Student: The target is a DUF2513 domain-containing protein from Pseudomonas: MKRDNKLVFDVLAFIESTDTTYGPTLSEVLQAICSQRGVREGGDAEEVLIDRIIYHLDILETGNLVTQSADDMCDNDPEQIYYQLTWTGHDQLDALRMAGGFR

The starting nanobody, numbered sequentially, is: QVQLQESGGGLVQAGGSLRLSCAASGNLSNVYRVGWYRQAPGKERELVAGIYSNGITSYADSVKGRFTISRDNAKNTVYLQMNSLKPEDTAVYYCAVLNFERVGGLRLKKYWGQGTQVTVSS

Folding the sequences together gives this model.
Amino acid sequence: MKRDNKLVFDVLAFIESTDTTYGPTLSEVLQAICSQRGVREGGDAEEVLIDRIIYHLDILETGNLVTQSADDMCDNDPEQIYYQLTWTGHDQLDALRMAGGFR
Amino acid sequence: QVQLQESGGGLVQAGGSLRLSCAASGNLSNVYRVGWYRQAPGKERELVAGIYSNGITSYADSVKGRFTISRDNAKNTVYLQMNSLKPEDTAVYYCAVLNFERVGGLRLKKYWGQGTQVTVSS
């Protein structure tokens, strides 16, 4: 799967926009990005986008731009997995805003 | 794995009501969304109602105000209350679950029920 810098920006910006210290849940990220992109609920494009978002969340974590945490023993429950920006994740998001005109 | 069994379909007069049930076996704690789809002869399968694990619901425009999706966590069952039924609601209705599973990484898996026929006579 190719890395998508527009999707990276959208995901990082949504995580930043969440007004909690522990960040949004996986479910909240998926619903927000699918809504922002206007994909039809229940259509094939939705499932393709969800797979792409999950892939990008994984590589953002291995790249140390986000951290994933889970409530006790719930690392596969989309309501119990949370995402926070790291310091580097904030820097990368700020850089993307300055360079690309993403707002 | 998750297995789904629909019930409650049948023949009903226009203006009538039906309640569909989708009973699930297996682990539903990792569910992203449970949905009711329908497929009429010669048409594509469409999502008519969904309920997310956090309780948010969604409806296709064609059923808003007439259909209500709900969940009973104690019974692992999702319901579709269908009121003011019209002949164009005639279809096979399918329950589907989008569930997260960890297979090397976190993966979205979709499970389907067998379907239940709803026929609305004029």

All structures and binding outcomes here are computed predictions, with no measured affinities behind them.

The first round is Y52S/K110R. Binder Y52 in CDR2 packs against target Q31 and hydrogen-bonds to E41, while K110 in CDR3 salt-bridges to target E47. How does it compare with the start?

Tutor: It is predicted to bind far worse, with no reliable pose. Arginine keeps the charge, so losing tyrosine's reach and bulk seems the likelier cause. The start remains our reference.

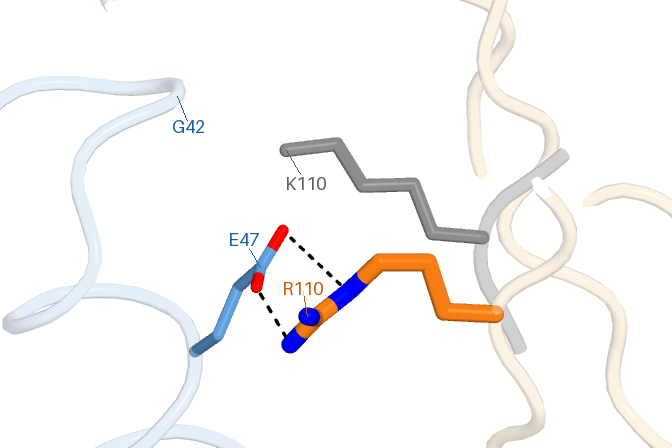
K110R near target G42 and E47, with the old side chain gray, the new one orange and target residues blue. Each close-up shows one of several predicted models, with close polar atoms joined by dashes; the description keeps to bonds found in a majority of the models.

Student: How does F100I look? This CDR3 ring rests on target L26, L30, I54 and P78.

Tutor: Promising: predicted binding improves, making this the reference. I100 keeps L26 and P78, while binder R102 gains a hydrogen bond to target Q68. A smaller hydrophobe may let the loop settle better.

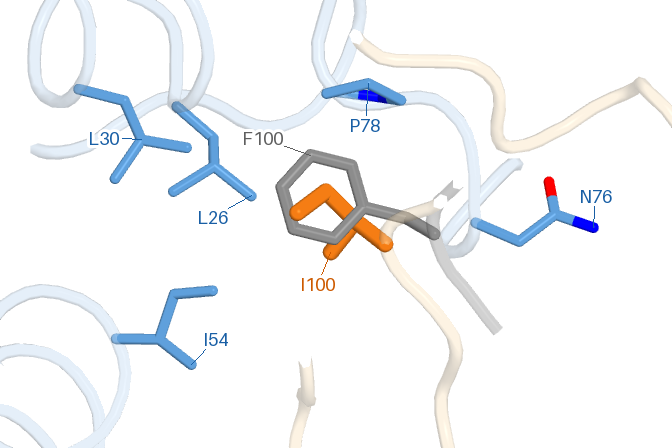
F100I amid target L26, L30, I54 and P78.

Student: Does S29A/Y32R/I100F improve or spoil binding? In CDR1, S29 grazes target D77 and Y32 lies against S27, L30 and Q31; I100 meets L26 and P78.

Tutor: It spoils predicted binding badly, leaving no dependable pose. F100 was tolerated at the start, so I suspect arginine, a poor substitute for a ring beside leucine.

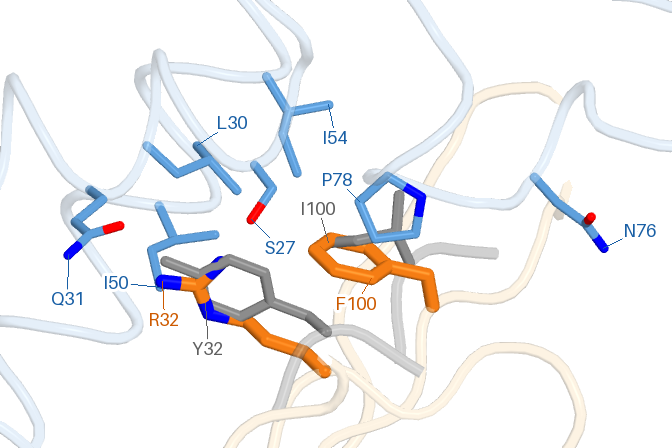
I100F and Y32R near target S27, L30, Q31 and P78.

Student: How does L28I/V34M/R107E compare? L28 and V34 in CDR1 make no lasting target contact, and R107 in CDR3 brushes target I54.

Tutor: It is predicted to bind comparably, so the reference stays. Contacts shuffle elsewhere, but these positions remain peripheral, which probably explains why even a charge reversal is tolerated.

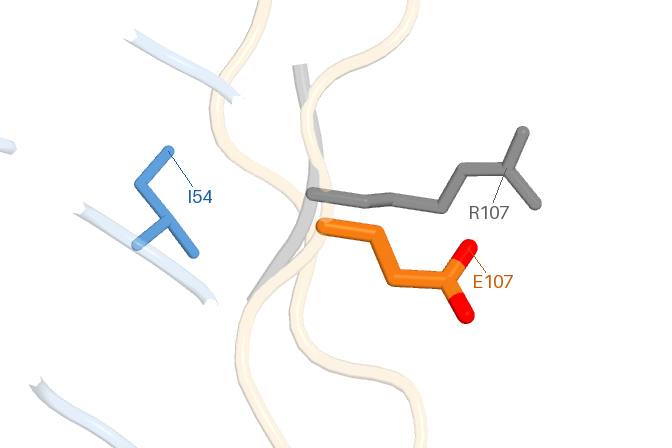
R107E beside target I54.

Student: And Y32Q/R102K/R107N? Y32 covers target S27, L30 and Q31, R107 grazes I54, and R102 in CDR3 bonds to Q68 and to D75's backbone and carboxylate.

Tutor: Very poor: predicted binding falls steeply and the pose shifts. Q32 moves to target I54, while K102 and N107 hold nothing steadily. Lysine may lack arginine's multidirectional hydrogen bonding, though losing the ring could matter as much.

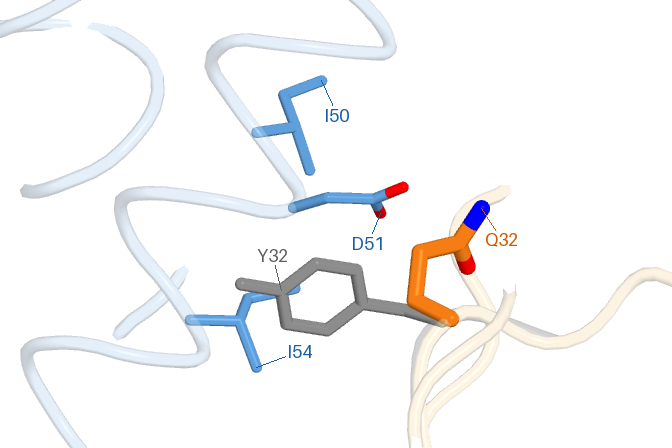
Y32Q near target I50, D51 and I54, with the old binder laid onto the new pose.

Student: Does Y52W/S53N help or hurt? These CDR2 residues hydrogen-bond to target E41 and E79 respectively, and Y52 also leans on Q31.

Tutor: Neither, by prediction, and the reference stands. W52 still meets Q31 and N53 meets E79, without those hydrogen bonds. Aromatic bulk at 52 may matter more than the hydroxyl.

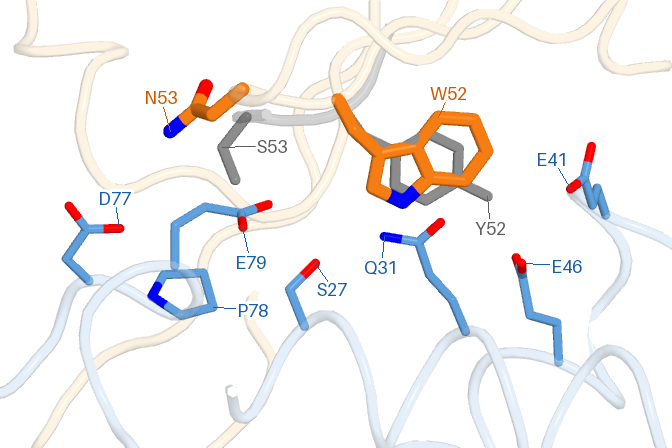
Y52W and S53N near target Q31, E41 and E79.

Student: How does Y32F/R107K compare? Y32 sits on target S27, L30 and Q31, with R107 just reaching I54.

Tutor: Predicted binding is similar, so neither swap is kept. F32 retains those partners and adds target I50, while K107 loses touch. The ring apparently suffices.

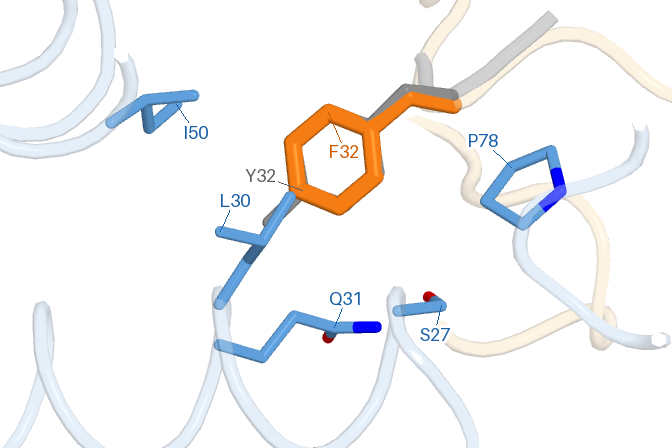
Y32F against target S27, L30, Q31 and I50.

Student: How does N54S/L108K look? N54 in CDR2 rests against target E79, and L108 in CDR3 against E47 and I50.

Tutor: Promising: modelled binding improves, and this becomes the reference. S54 only skims E79. K108 still packs against I50 but adds salt bridges to target E47 and D51 and a hydrogen bond to E47's backbone. Lysine's greasy stem and charged tip plausibly suit this mixed surface, though the swaps aren't separated.

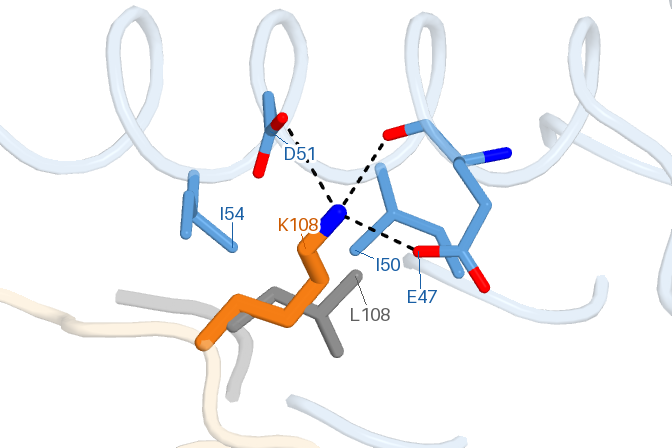
L108K beside target E47, I50 and D51.

Student: Does L28I/N30G/L98S improve or spoil things? L28 has no stable target partner, N30 in CDR1 meets target D77, and L98 in CDR3 grazes I50.

Tutor: It improves predicted binding, and all these swaps enter the reference. The new residues make little contact, but binder S29 now hydrogen-bonds to target N76, Y32 reaches P78, and R33 regains a salt bridge to E41. Glycine may let CDR1 settle closer, though no swap can be singled out.

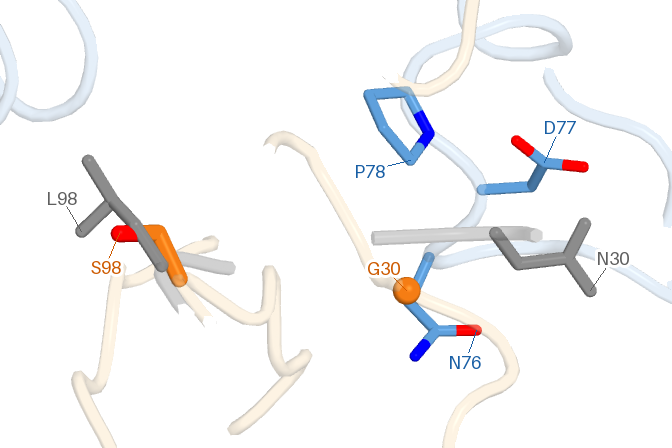
N30G and L98S with target N76, D77 and P78, the old binder laid onto the new pose.

Student: How does S53A/S54G/I100V compare? S53 and the backbone of S54 hydrogen-bond to target E79. I100 packs against L26 and P78, its backbone bonding to N76.

Tutor: It is predicted to bind far worse. Those hydrogen bonds vanish, and V100 trades P78 for target I54. Since S53's bond was dispensable earlier, the combined losses may be responsible.

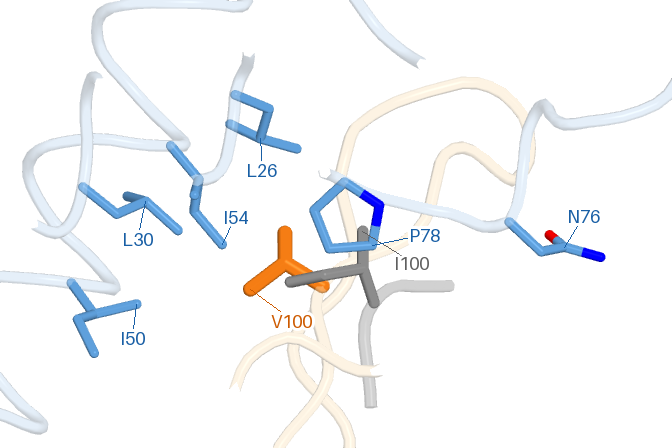
I100V near target L26, I54, N76 and P78.

Student: And I100K alone, replacing the isoleucine on target L26 and P78?

Tutor: Very poor: predicted binding collapses, with no trustworthy pose. The target is acidic overall, but this spot is hydrophobic, and burying a charge is probably costly.

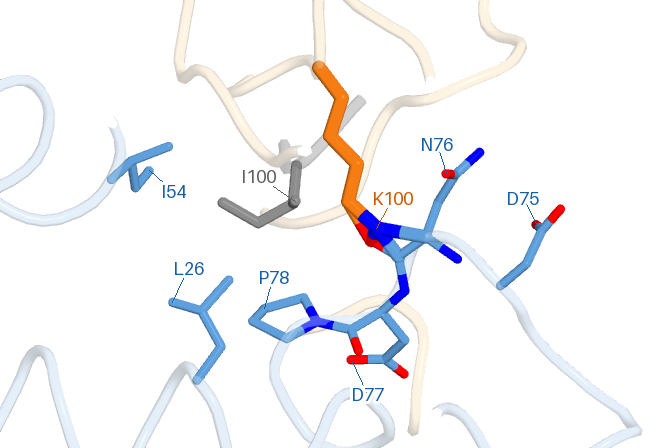
I100K near target L26, I54 and P78.

Student: Does E101D/L106W help or hurt? In CDR3, E101 brushes target N76, while L106 rests on I81 and hydrogen-bonds to D58 through its backbone.

Tutor: It hurts predicted binding severely, and no convincing pose emerges. Tryptophan may be too bulky, or the shorter acid may disturb the loop.

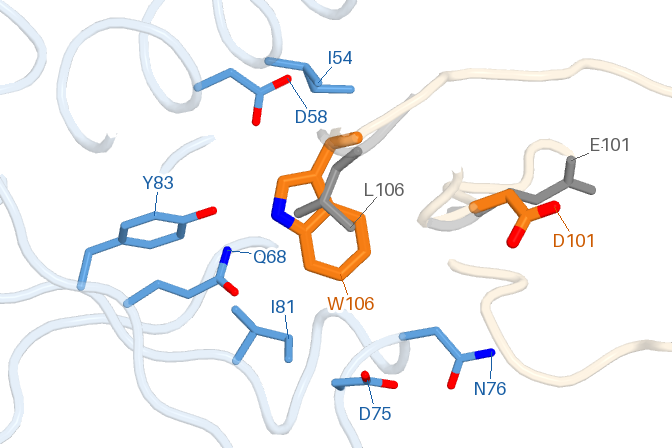
L106W and E101D near target D58, N76 and I81.

Student: How does Y32R/Y52I/S58F compare? Y32 covers target S27, L30, Q31 and P78. Y52 meets Q31 and, like S58 in CDR2, hydrogen-bonds to E41.

Tutor: It is expected to bind far worse, without a credible pose. Both rings around Q31 go, along with both hydroxyls serving E41. That echoes the earlier Y32R and Y52S rounds, without isolating a cause.

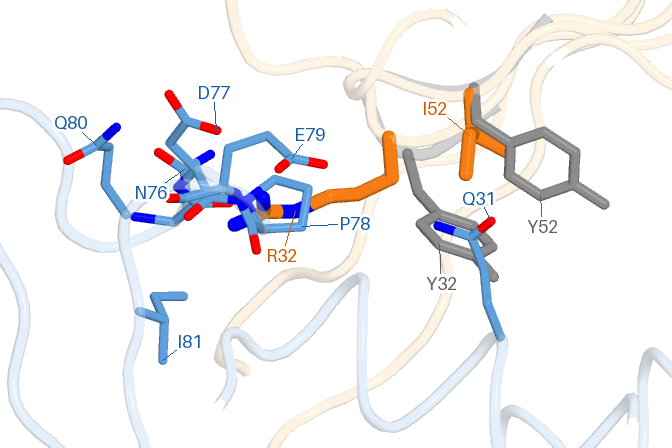
Y32R and Y52I laid onto the reference pose, near target Q31, P78 and E79.

Student: How does K108L/K109E look? K108 pairs with target E47 and D51 and lies along I50; its neighbour K109 has no regular target contact.

Tutor: Poor: predicted binding deteriorates. L108 keeps I50 but cannot form salt bridges, and E109 adds negative charge against an acidic target without gaining contact. Either could contribute.

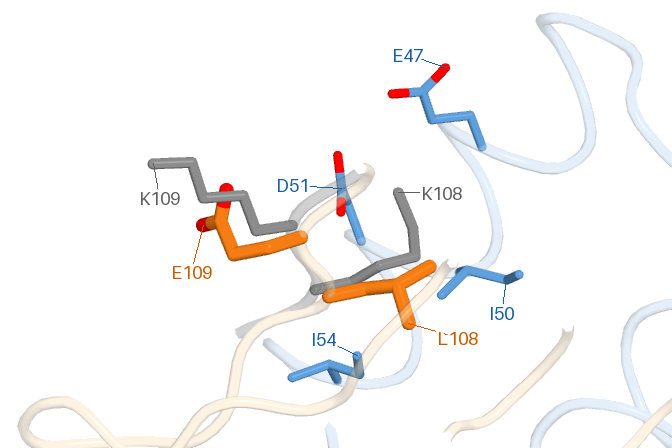
K108L and K109E near target E47, I50 and D51.

Student: Does E101Q improve or spoil binding? The glutamate only skims target N76.

Tutor: It spoils it, by prediction. Q101 packs against N76 and binder L106 gains hydrophobic contacts, but binder S29 and I100 lose their hydrogen bonds to N76, and R33 loses target E47. Glutamate may support the loop arrangement indirectly.

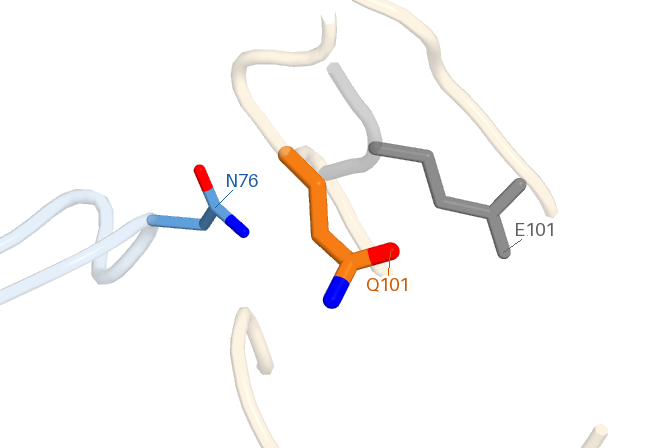
E101Q beside target N76.

Student: How does I100G compare, removing the side chain that meets target L26 and P78?

Tutor: It is predicted to bind far worse, and its placement is uncertain. Glycine presumably leaves the hydrophobic patch uncovered and loosens CDR3, so shrinking this residue has limits.

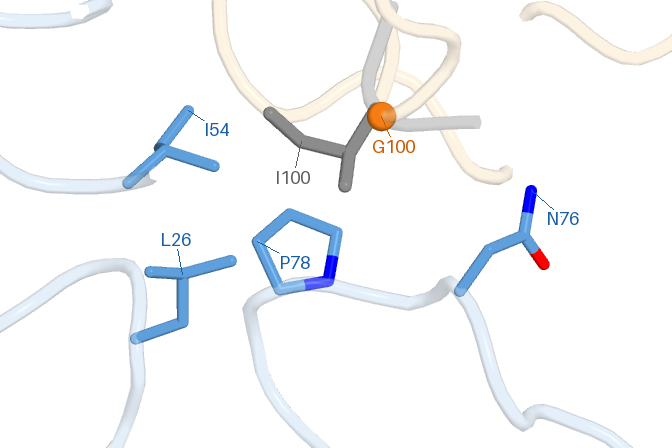
I100G laid onto the reference pose, near target L26, I54 and P78.

Student: And I56G/K108L? I56 in CDR2 grazes target Q31, while K108 bridges E47 and D51 and rests on I50.

Tutor: Poor: modelled binding weakens. G56 loses touch and L108 retains only I50. Both rounds containing K108L fall back, suggesting that the salt bridges matter.

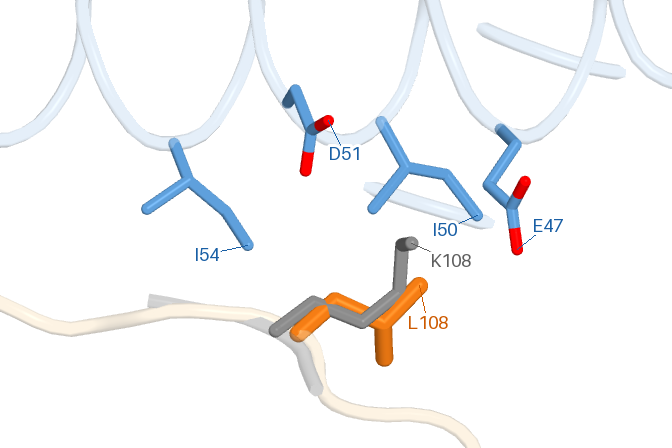
K108L near target E47, I50 and D51.

Student: Does Y32F/I56Y/L106F help or hurt? Y32 covers target S27, L30, Q31 and P78, I56 brushes Q31, and L106 holds I81 and, through its backbone, D58.

Tutor: It hurts predicted binding greatly. F32 trades S27 and Q31 for I50, and Y56 makes only glancing contact. F106 keeps leucine's contacts and reaches target Q68, while binder R102 loses its bonds to D75. Y32F was tolerated earlier, so crowding of R102 by F106 is one possibility.

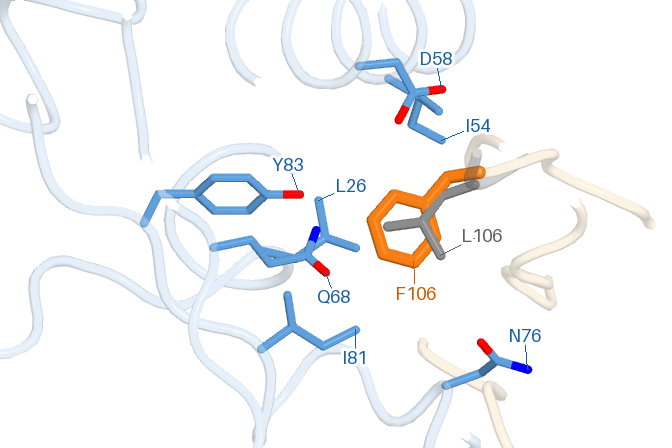
L106F near target D58, Q68 and I81.

Student: Which design is best overall?

Tutor: The one carrying L28I/N30G/N54S/L98S/F100I/L108K, predicted to bind far better than the start, with a confidently modelled interface: QVQLQESGGGLVQAGGSLRLSCAASGNISGVYRVGWYRQAPGKERELVAGIYSSGITSYADSVKGRFTISRDNAKNTVYLQMNSLKPEDTAVYYCAVSNIERVGGLRKKKYWGQGTQVTVSS

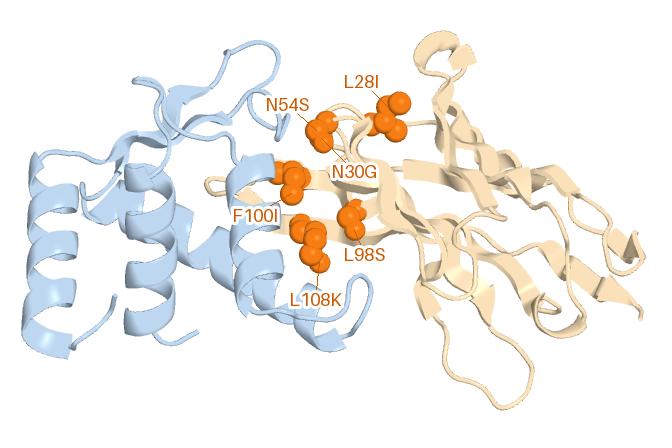
The final complex, target pale blue and binder pale orange, with side chains that differ from the start as orange spheres.

Student: What does this target want from a binder?

Tutor: The predictions favor hydrophobic packing surrounded by charge pairing. Binder position 100 prefers isoleucine against target L26 and P78, and 32 and 52 appear to need aromatic rings around Q31. Binder R33, K108 and K110 match the acidic patch of target E41, E46, E47 and D51, while R102 holds Q68 and D75. Serines at 29, 53 and 58 hydrogen-bond to target N76, E79 and E41, and framework Y37 and L47 rest on G42.

The predictions argue against lysine or glycine at 100 and glutamine at 101. Less certainly, because those swaps come with others, they discourage losing either ring, removing the charge at 108, or placing an aromatic at 106. Positive charge seems most useful where it directly meets a target carboxylate.